# Reading a nanobody interface, substitution by substitution

The target is a Cache domain-containing protein from a Rhodocyclaceae bacterium.

Target sequence: MSTWKTLAIAATLGLSALSATAGQMQPQKDAQGFSVYRSAPGKADQLLDRAIEYMQDNSTERAFAAFNNQAGSFHDNDLYVFVVGINDGVMHAYGGAPEAIVGENVLELKDAAGKPIVQAMLETLKREEQGQVDYVWLNRVTNKVEPKTTVVRRVGDYMVGVGYYTLGH

The binder is a 119-residue nanobody that starts as: QVQLVESGGGLVQPGGSLRLSCAASGFTITKAFMYWVRQAPGKGPEWLSHMDPSGSDTKYTDSVKGRFTISRDNAKNTLYLQMNSLKPDDTAVYYCVARNLLLGGRDYWGQGTQVTVSS

Predicted structure:
């Protein structure tokens, strides 16, 4: 009984590296038939551009609903759009897992390494219309916490971002 | 304080069924990715199944697909694993795991429940 608790505690520390075996999304295949676990940075840039254009052409309510639709055109394998209110710190859209985080205040959100990622993103936008932040985040396709680069842009009162995973690039 | 408590394990004959429960407290299970993981003696952990926060996106590893079903009861804040057509190779300690994006994707583990399948 007590030896089981000791083993479980030790296993907890080691299991982050093994989380990829189950719970993976079905990855897309590329033209050569290989599974795509991490989209190219150019695809992330294109998705961000398209999301910003959509926000410019539609109400924020309609745009956020489109970004939160995991079956929609703003979700592509490991790519999705997120939106944080600059003034309120609230996650308004998060295409990766809307139910986990939309509606939450994320100003104090930290990655697994303790980095205050939303604060870092907002800091990059104080002097520029676009910023870039590196951090670690769950890759839903691999089911692992991986290095991620996220590009963010200011659109009115919102920060809009798309990230791409950098492992193997 | 996040806590996960598994129950429903036991001894069962090959071909039998068991239903495991995981009672969660300290967070709402619809806010987390929920997982079932097992560890057989002398082996590393095997991540069997997960359910995303929406409850509609479920995944299974090949060794249990078609035999095991993940589900949850949101009102009871409880995750389930229905295990059918059990085999001796299914003998392991079964763990419930939660991953919460608001905590940086940190894994929270239960203490596990033993499942033994023997003739």
């Amino acid at each position: 009984m007590s030896t089981w608790k000791t083993l479980a505690i030790a296993a907890t520390l080691g299991l982050s590296a093994l989380s990829a075996t189950a719970g993976q999304m079905q990855p897309q295949k590329d033209a050569q038939g290989f599974s795509v676990y991490r989209s190219a940075p150019g695809k992330a840039d294109q998705l961000l551009d398209r999301a910003i254009e959509y926000m410019q052409d539609n109400s924020t309510e309609r745009a956020f609903a489109a970004f939160n639709n995991q079956a929609g055109s703003f979700h592509d394998n490991d790519l999705y759009v997120f939106v944080v209110g600059i003034n309120d710190g609230v996650m308004h859209a998060y295409g990766g897992a809307p139910e986990a985080i939309v509606g939450e205040n994320v100003l104090e959100l930290k990655d697994a390494a303790g980095k205050p990622i939303v604060q870092a993103m907002l800091e990059t936008l104080k002097r520029e219309e676009q910023g870039q932040v590196d951090y670690v985040w769950l890759n839903r396709v691999t089911n692992k916490v991986e290095p991620k680069t996220t590009v963010v842009r200011r659109v009115g009162d919102y920060m809009v971002g798309v990230g791409y995973y950098t492992l193997g690039h | 304080q996040v806590q996960l408590v598994e129950s429903g394990g036991g001894l069962v004959q090959p071909g039998g069924s068991l239903r495991l429960s995981c009672a969660a407290s300290g967070f709402t299970i619809t806010k987390a990715f929920m997982y079932w993981v097992r560890q057989a003696p002398g082996k590393g952990p095997e991540w069997l199944s997960h359910m995303d926060p929406s409850g509609s996106d479920t995944k299974y590893t090949d060794s249990v697909k078609g035999r095991f079903t993940i589900s949850r009861d949101n009102a009871k804040n409880t995750l389930y694993l229905q295990m059918n057509s059990l085999k001796p190779d299914d003998t392991a300690v079964y763990y419930c795991v939660a991953r919460n994006l608001l905590l940086g994707g940190r894994d929270y583990w239960g203490q596990g429940t033993q499942v033994t399948v023997s003739s």

The target site includes a helical turn (Pro98 to Ala100), strand residues such as Tyr94, Trp137, Leu138 and Asn143, and loops bearing Glu104 and Arg140. Numbering is sequential along each chain and follows no antibody scheme. All structures and binding changes here are computed predictions, unconfirmed by measurement.

Each candidate is built on the running best, initially the starting design, and compared with it.

## K31I

Q: Binder Lys31 in CDR1 forms a salt bridge with target Glu104, touches Ala100 and hydrogen-bonds to the Glu99 backbone. K31I would impair recognition. True?

A: True, predicted recognition is far worse, and no reliable pose emerges. Isoleucine can make neither polar contact, which probably explains the loss.

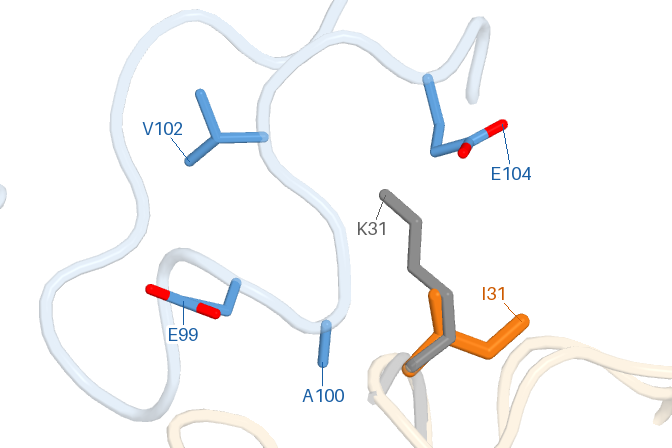
K31I overlaid on the earlier pose, with the old side chain gray, the new one orange, and target Glu99, Ala100, Val102 and Glu104 blue. Each close-up shows one of several predicted models, with close polar atoms joined by dashes; some don't hold up in repeat predictions, and the text doesn't count them.

## F33H and K59D

Q: Binder Phe33 in CDR1 rests against target Ala97, Leu138 and Arg140, while Lys59 in CDR2 grazes target Gln24 and Met25. Do F33H and K59D improve binding, or are they a liability?

A: They are a large predicted liability, and the pose is uncertain. A smaller, more polar ring may pack poorly, but the charge reversal could also contribute.

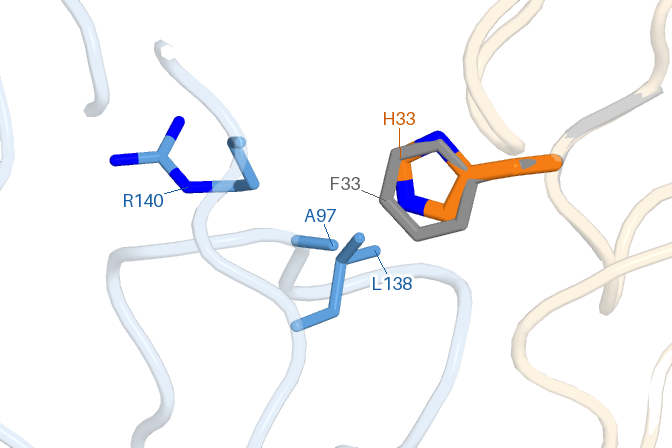
F33H overlaid on the earlier pose, beside target Ala97, Leu138 and Arg140.

## D52E

Q: Binder Asp52 in CDR2 has no lasting target contact. Suppose D52E were present. Would the nanobody become a poorer binder?

A: No, a better one is predicted, and D52E carries forward. Glu52 forms a salt bridge with target Arg140, the pose adjusts, and binder Pro53 meets target Ala97. The extra methylene probably brings the charge within reach.

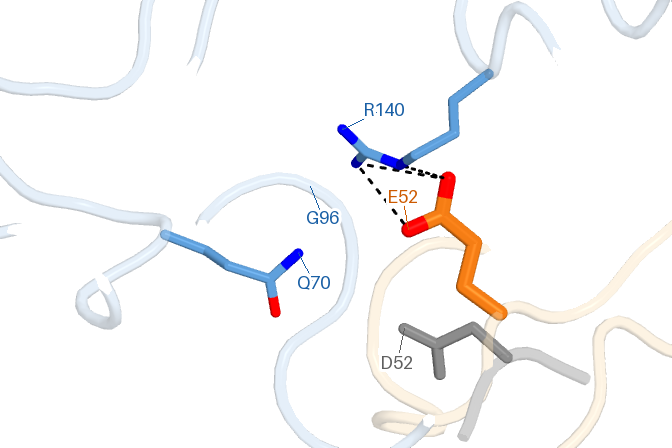
D52E with target Gln70, Gly96 and Arg140.

## F33W

Q: Binder Phe33 still lies against target Ala97, Leu138 and Arg140. So, F33W: good idea or bad idea for binding?

A: Bad idea here; predicted binding drops. Trp33 adds target Ala100, but binder Pro53 leaves target Ala97, binder Asp57 loses a salt bridge to target Arg140, and binder Arg99 loses its hydrogen bond to target Asn143. In this setting, the larger ring seems to displace its neighbors.

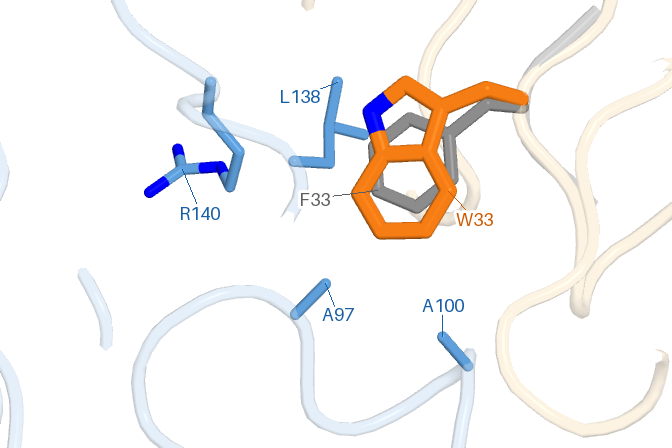
F33W with target Ala97, Ala100, Leu138 and Arg140.

## E52D and D107Y

Q: Binder Glu52 pairs with target Arg140, while Asp107 in CDR3 has no consistent partner. E52D with D107Y would impair recognition. True?

A: True, modelled recognition falls sharply, with no dependable pose. Shortening Glu52 probably breaks the salt bridge. Yet the starting design docks with Asp52, so Tyr107 likely does harm too.

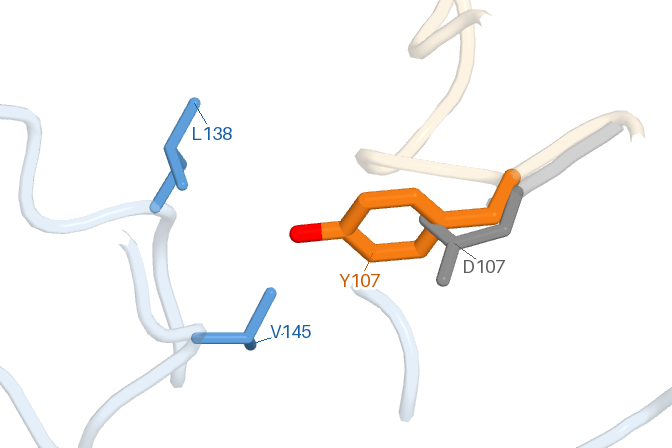
D107Y overlaid on the earlier pose, with target Leu138 and Val145.

## F33W and N100S

Q: Binder Phe33 touches target Ala97, Leu138 and Arg140, while Asn100 in CDR3 makes no stable contact. Does F33W with N100S improve binding, or is it a liability?

A: It improves predicted binding, and both substitutions stay. Trp33 meets target Ala97, Ala100 and Arg140. In the altered pose, binder Lys31 gains packing against target Ala100 and Glu104 and a hydrogen bond to the Val102 backbone. Binder Tyr35 and Pro53 release target Asn143 and Ala97, respectively.

Since F33W alone fares worse, N100S makes the difference alongside tryptophan. Ser100 has no steady partner either, so it may act through the shape of CDR3.

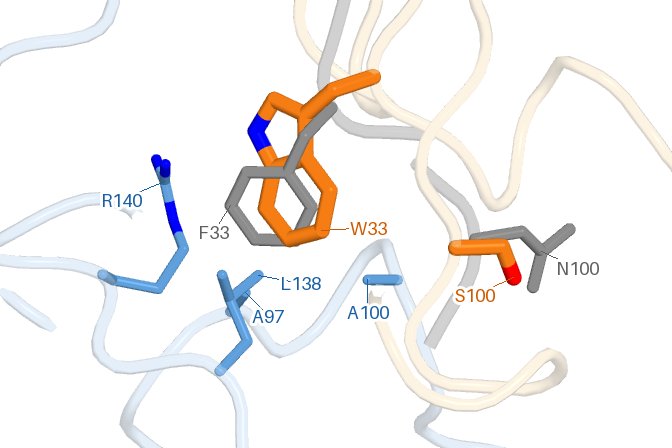
F33W and N100S with target Ala97, Ala100, Leu138 and Arg140.

## E52R and L102M

Q: Binder Glu52 pairs with target Arg140, and Leu102 in CDR3 leans on target Ile101 and Glu104. With E52R and L102M, would this be a poorer binder?

A: Yes, a far poorer one in the prediction, without a trustworthy pose. Repulsion between binder Arg52 and target Arg140 is plausible, though methionine's share is unknown.

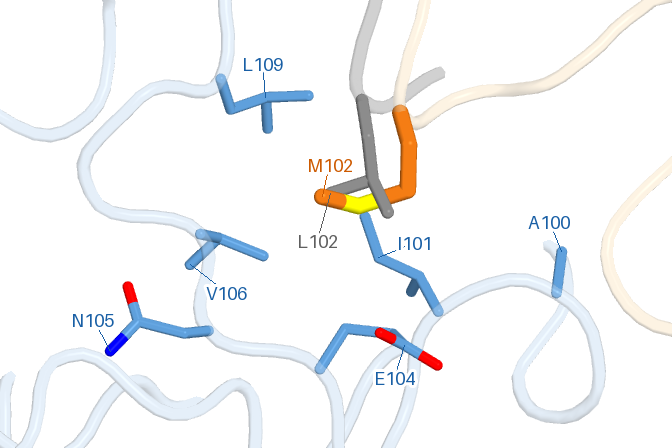
L102M with target Ile101, Glu104, Val106 and Leu109.

## K31M and G104L

Q: Binder Lys31 engages target Ala100, Val102 and Glu104, while Gly104 in CDR3 brushes target Lys110 to Ala112 and Val145. K31M plus G104L: good idea or bad?

A: Bad idea; computed binding drops steeply, and the pose is unresolved. Methionine cannot form lysine's salt bridge, and leucine may crowd or stiffen the loop.

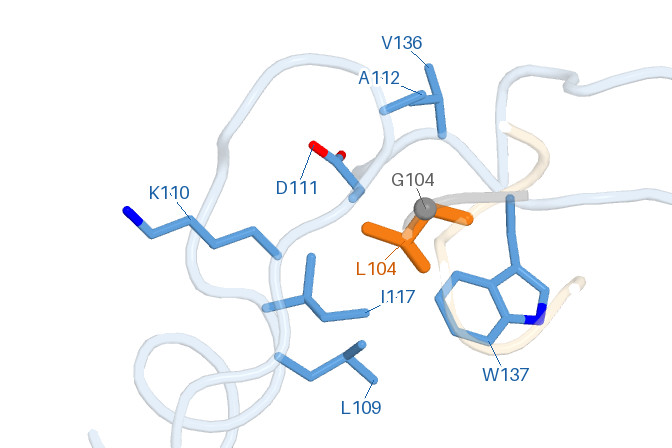
G104L overlaid on the earlier pose, near target Lys110, Asp111, Ala112 and Trp137.

## R99W and G104F

Q: Binder Arg99 in CDR3 lies against target Leu138, and binder Gly104 skims the target loop around Asp111. R99W with G104F would impair recognition. True?

A: True, predicted recognition is much weaker, with no convincing pose. Two bulky rings may be more than this loop can accommodate.

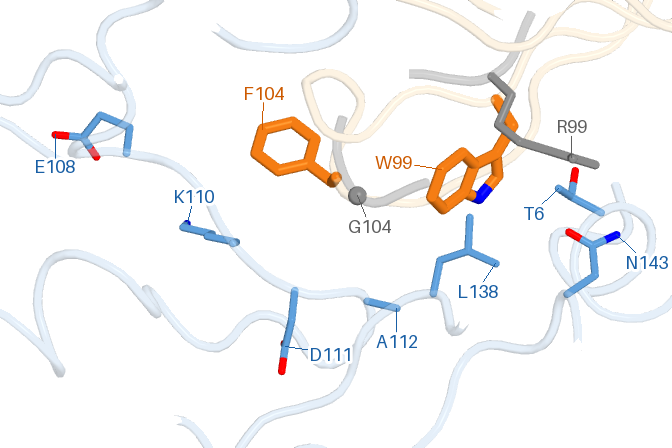
R99W and G104F with target Lys110, Asp111, Leu138 and Asn143.

## K31R and D107L

Q: Binder Lys31 touches target Ala100, bonds to the Val102 backbone and pairs with Glu104. Binder Asp107 has no regular contact. Do K31R and D107L help binding, or are they a liability?

A: They improve modelled binding, and both join the running best. Arg31 keeps lysine's contacts and adds a hydrogen bond to the target Glu99 backbone. As the pose moves, binder His50 reaches target Ala22, and binder Arg99 bonds to the target Asn143 backbone.

Arginine's broad guanidinium group plausibly serves several acceptors at once. Leu107 has no steady contact, but neither substitution is tested alone.

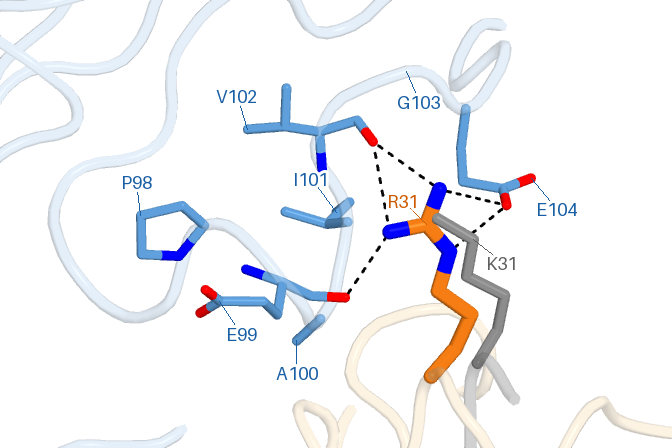
K31R with target Glu99, Ala100, Val102 and Glu104.

## L101F and L107P

Q: Binder Leu101 in CDR3 nestles among target Tyr94, Ala100, Ile101, Trp137 and Leu138, while binder Leu107 lacks a stable partner. Suppose L101F and L107P were present. Would binding be poorer?

A: Yes, far poorer by prediction. Phe101 keeps the same partners and Pro107 grazes target Ala10, but binder Tyr35 and His50 lose target Ala22. Either the ring's bulk or proline's rigid backbone could cause the shift.

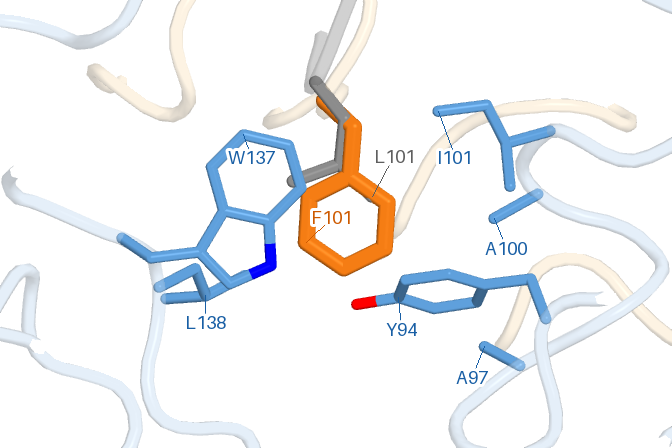
L101F with target Tyr94, Ile101, Trp137 and Leu138.

## L103S

Q: Binder Leu103 in CDR3 only just reaches target Lys110. How about L103S: good idea or bad?

A: Bad idea; expected binding drops. Ser103 keeps that faint contact, but binder Tyr35 and His50 leave target Ala22. Tyr35 turns to target Asn143, and binder Trp33 gains target Leu138. The local contacts do not explain the result.

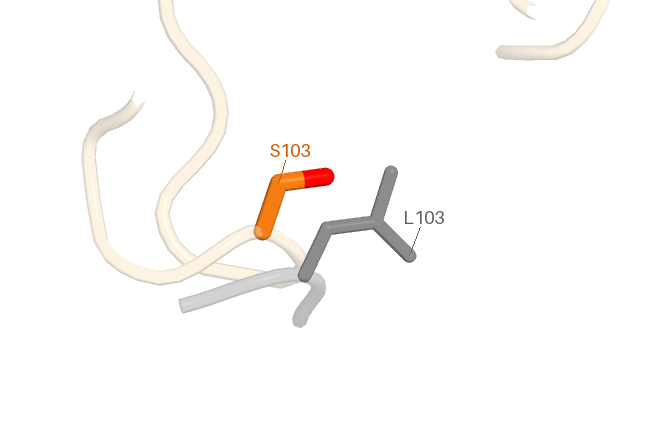
L103S, with no target residue near enough to draw.

## R99H

Q: Binder Arg99 rests on target Leu138 and hydrogen-bonds to the Asn143 backbone. R99H would impair recognition. True?

A: True, computed recognition suffers badly. His99 keeps target Leu138 but loses the hydrogen bond, probably for lack of reach. Binder Tyr35 and His50 also slip off target Ala22.

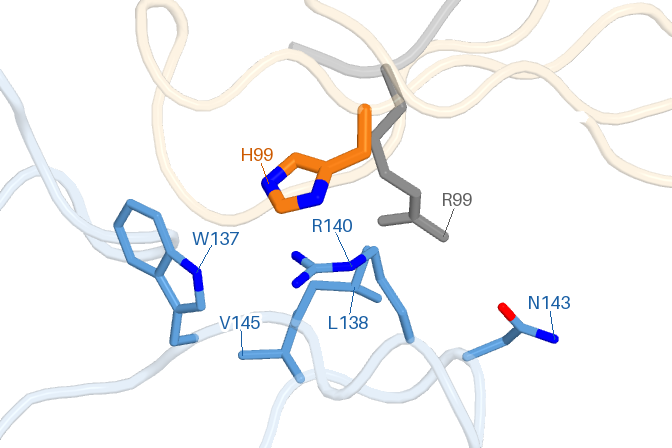
R99H with target Trp137, Leu138, Arg140 and Asn143.

## R99W

Q: Binder Arg99 links target Leu138 and Asn143. Does R99W alone improve binding, or is it a liability?

A: It is a large predicted liability. Trp99 touches target Leu138 without bonding to Asn143. Binder Leu101 loses target Ala100 and Leu138, and binder Tyr35 loses its bond to target Ala22, although binder His50 gains one to the target Gly23 backbone. A ring apparently cannot replace arginine's flexible reach and polar tip.

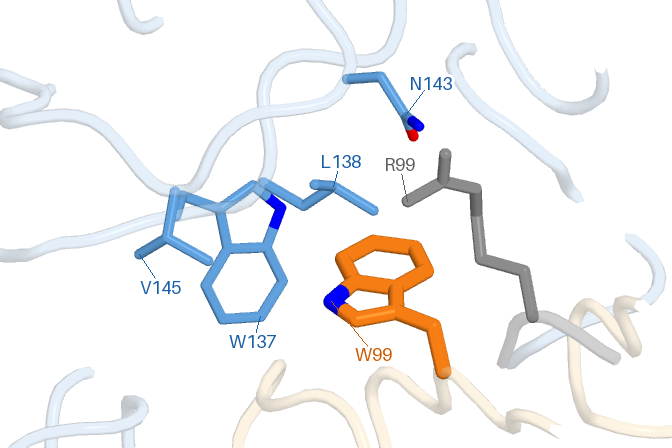
R99W with target Trp137, Leu138, Asn143 and Val145.

## S54Y and L101A

Q: Binder Ser54 in CDR2 touches target Glu99, and binder Leu101 covers the hydrophobic patch around target Trp137. Would S54Y and L101A make a poorer binder?

A: Yes, a much poorer one is predicted, with no settled pose. Alanine probably leaves the patch unfilled, and tyrosine may add crowding.

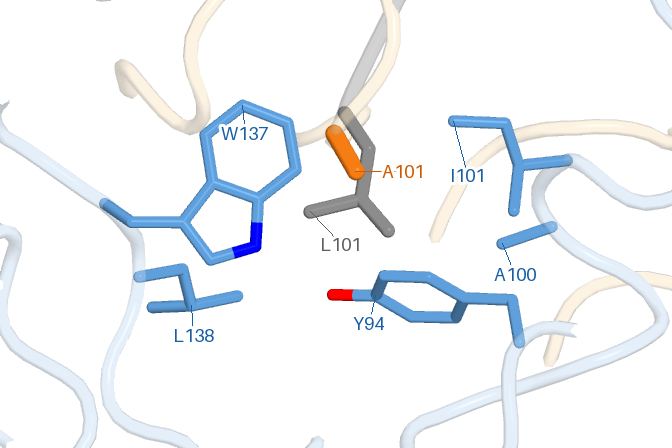
L101A overlaid on the earlier pose, with target Tyr94, Ala100, Ile101, Trp137 and Leu138.

## Y35K and R99S

Q: Binder Tyr35 in CDR1 touches target Ala22 and bonds to its backbone, while binder Arg99 holds target Leu138 and Asn143. Y35K with R99S: good idea or bad?

A: Bad idea; predicted binding drops. Lys35 keeps only the packing, and Ser99 has no lasting contact. Binder Trp33, Pro45 and Trp47 gain target Gly23, Leu18 and Thr21, respectively, which seems insufficient to offset the lost hydrogen bonds.

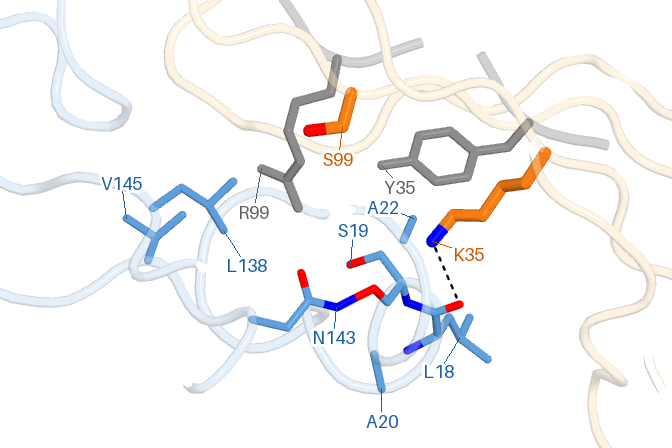
Y35K and R99S with target Leu18, Ala22, Leu138 and Asn143.

## The resulting design

The overall best carries K31R, F33W, D52E, N100S and D107L. It is predicted to bind far better than the start, with a confidently modelled interface.

Final sequence: QVQLVESGGGLVQPGGSLRLSCAASGFTITRAWMYWVRQAPGKGPEWLSHMEPSGSDTKYTDSVKGRFTISRDNAKNTLYLQMNSLKPDDTAVYYCVARSLLLGGRLYWGQGTQVTVSS

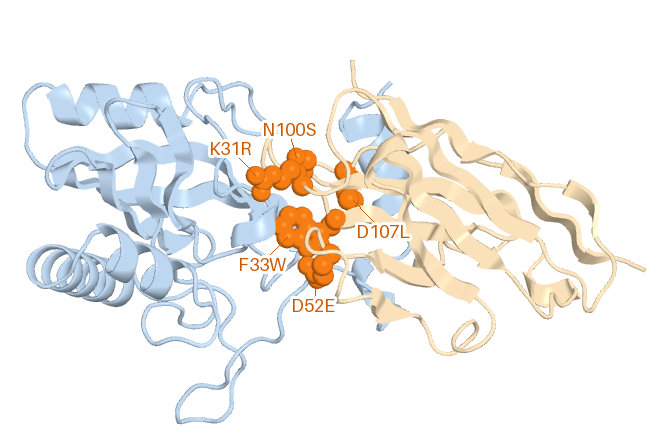
The final complex, with the target pale blue, the binder pale orange and the substituted side chains as orange spheres.

## What this target wants

The predictions favor long, charged binder side chains at three positions: Arg31 for target Glu104 and the nearby backbone, Glu52 for target Arg140, and Arg99 for target Leu138 and the Asn143 backbone.

For packing, they favor binder Leu101 on the patch around target Tyr94, Trp137 and Leu138, with binder Leu102 against target Ile101. Binder Trp33 covers target Ala97, Ala100 and Arg140, but is favored only alongside binder Ser100. Aromatic binder residues Tyr35, Trp47 and His50 extend the interface to target Leu18, Ala20 and Ala22.

The predictions argue against isoleucine at binder position 31, rings at 99 and serine at 103. Paired substitutions also cast doubt on a positive charge at 52, resizing Leu101, bulk at 104, and tyrosine or proline at 107.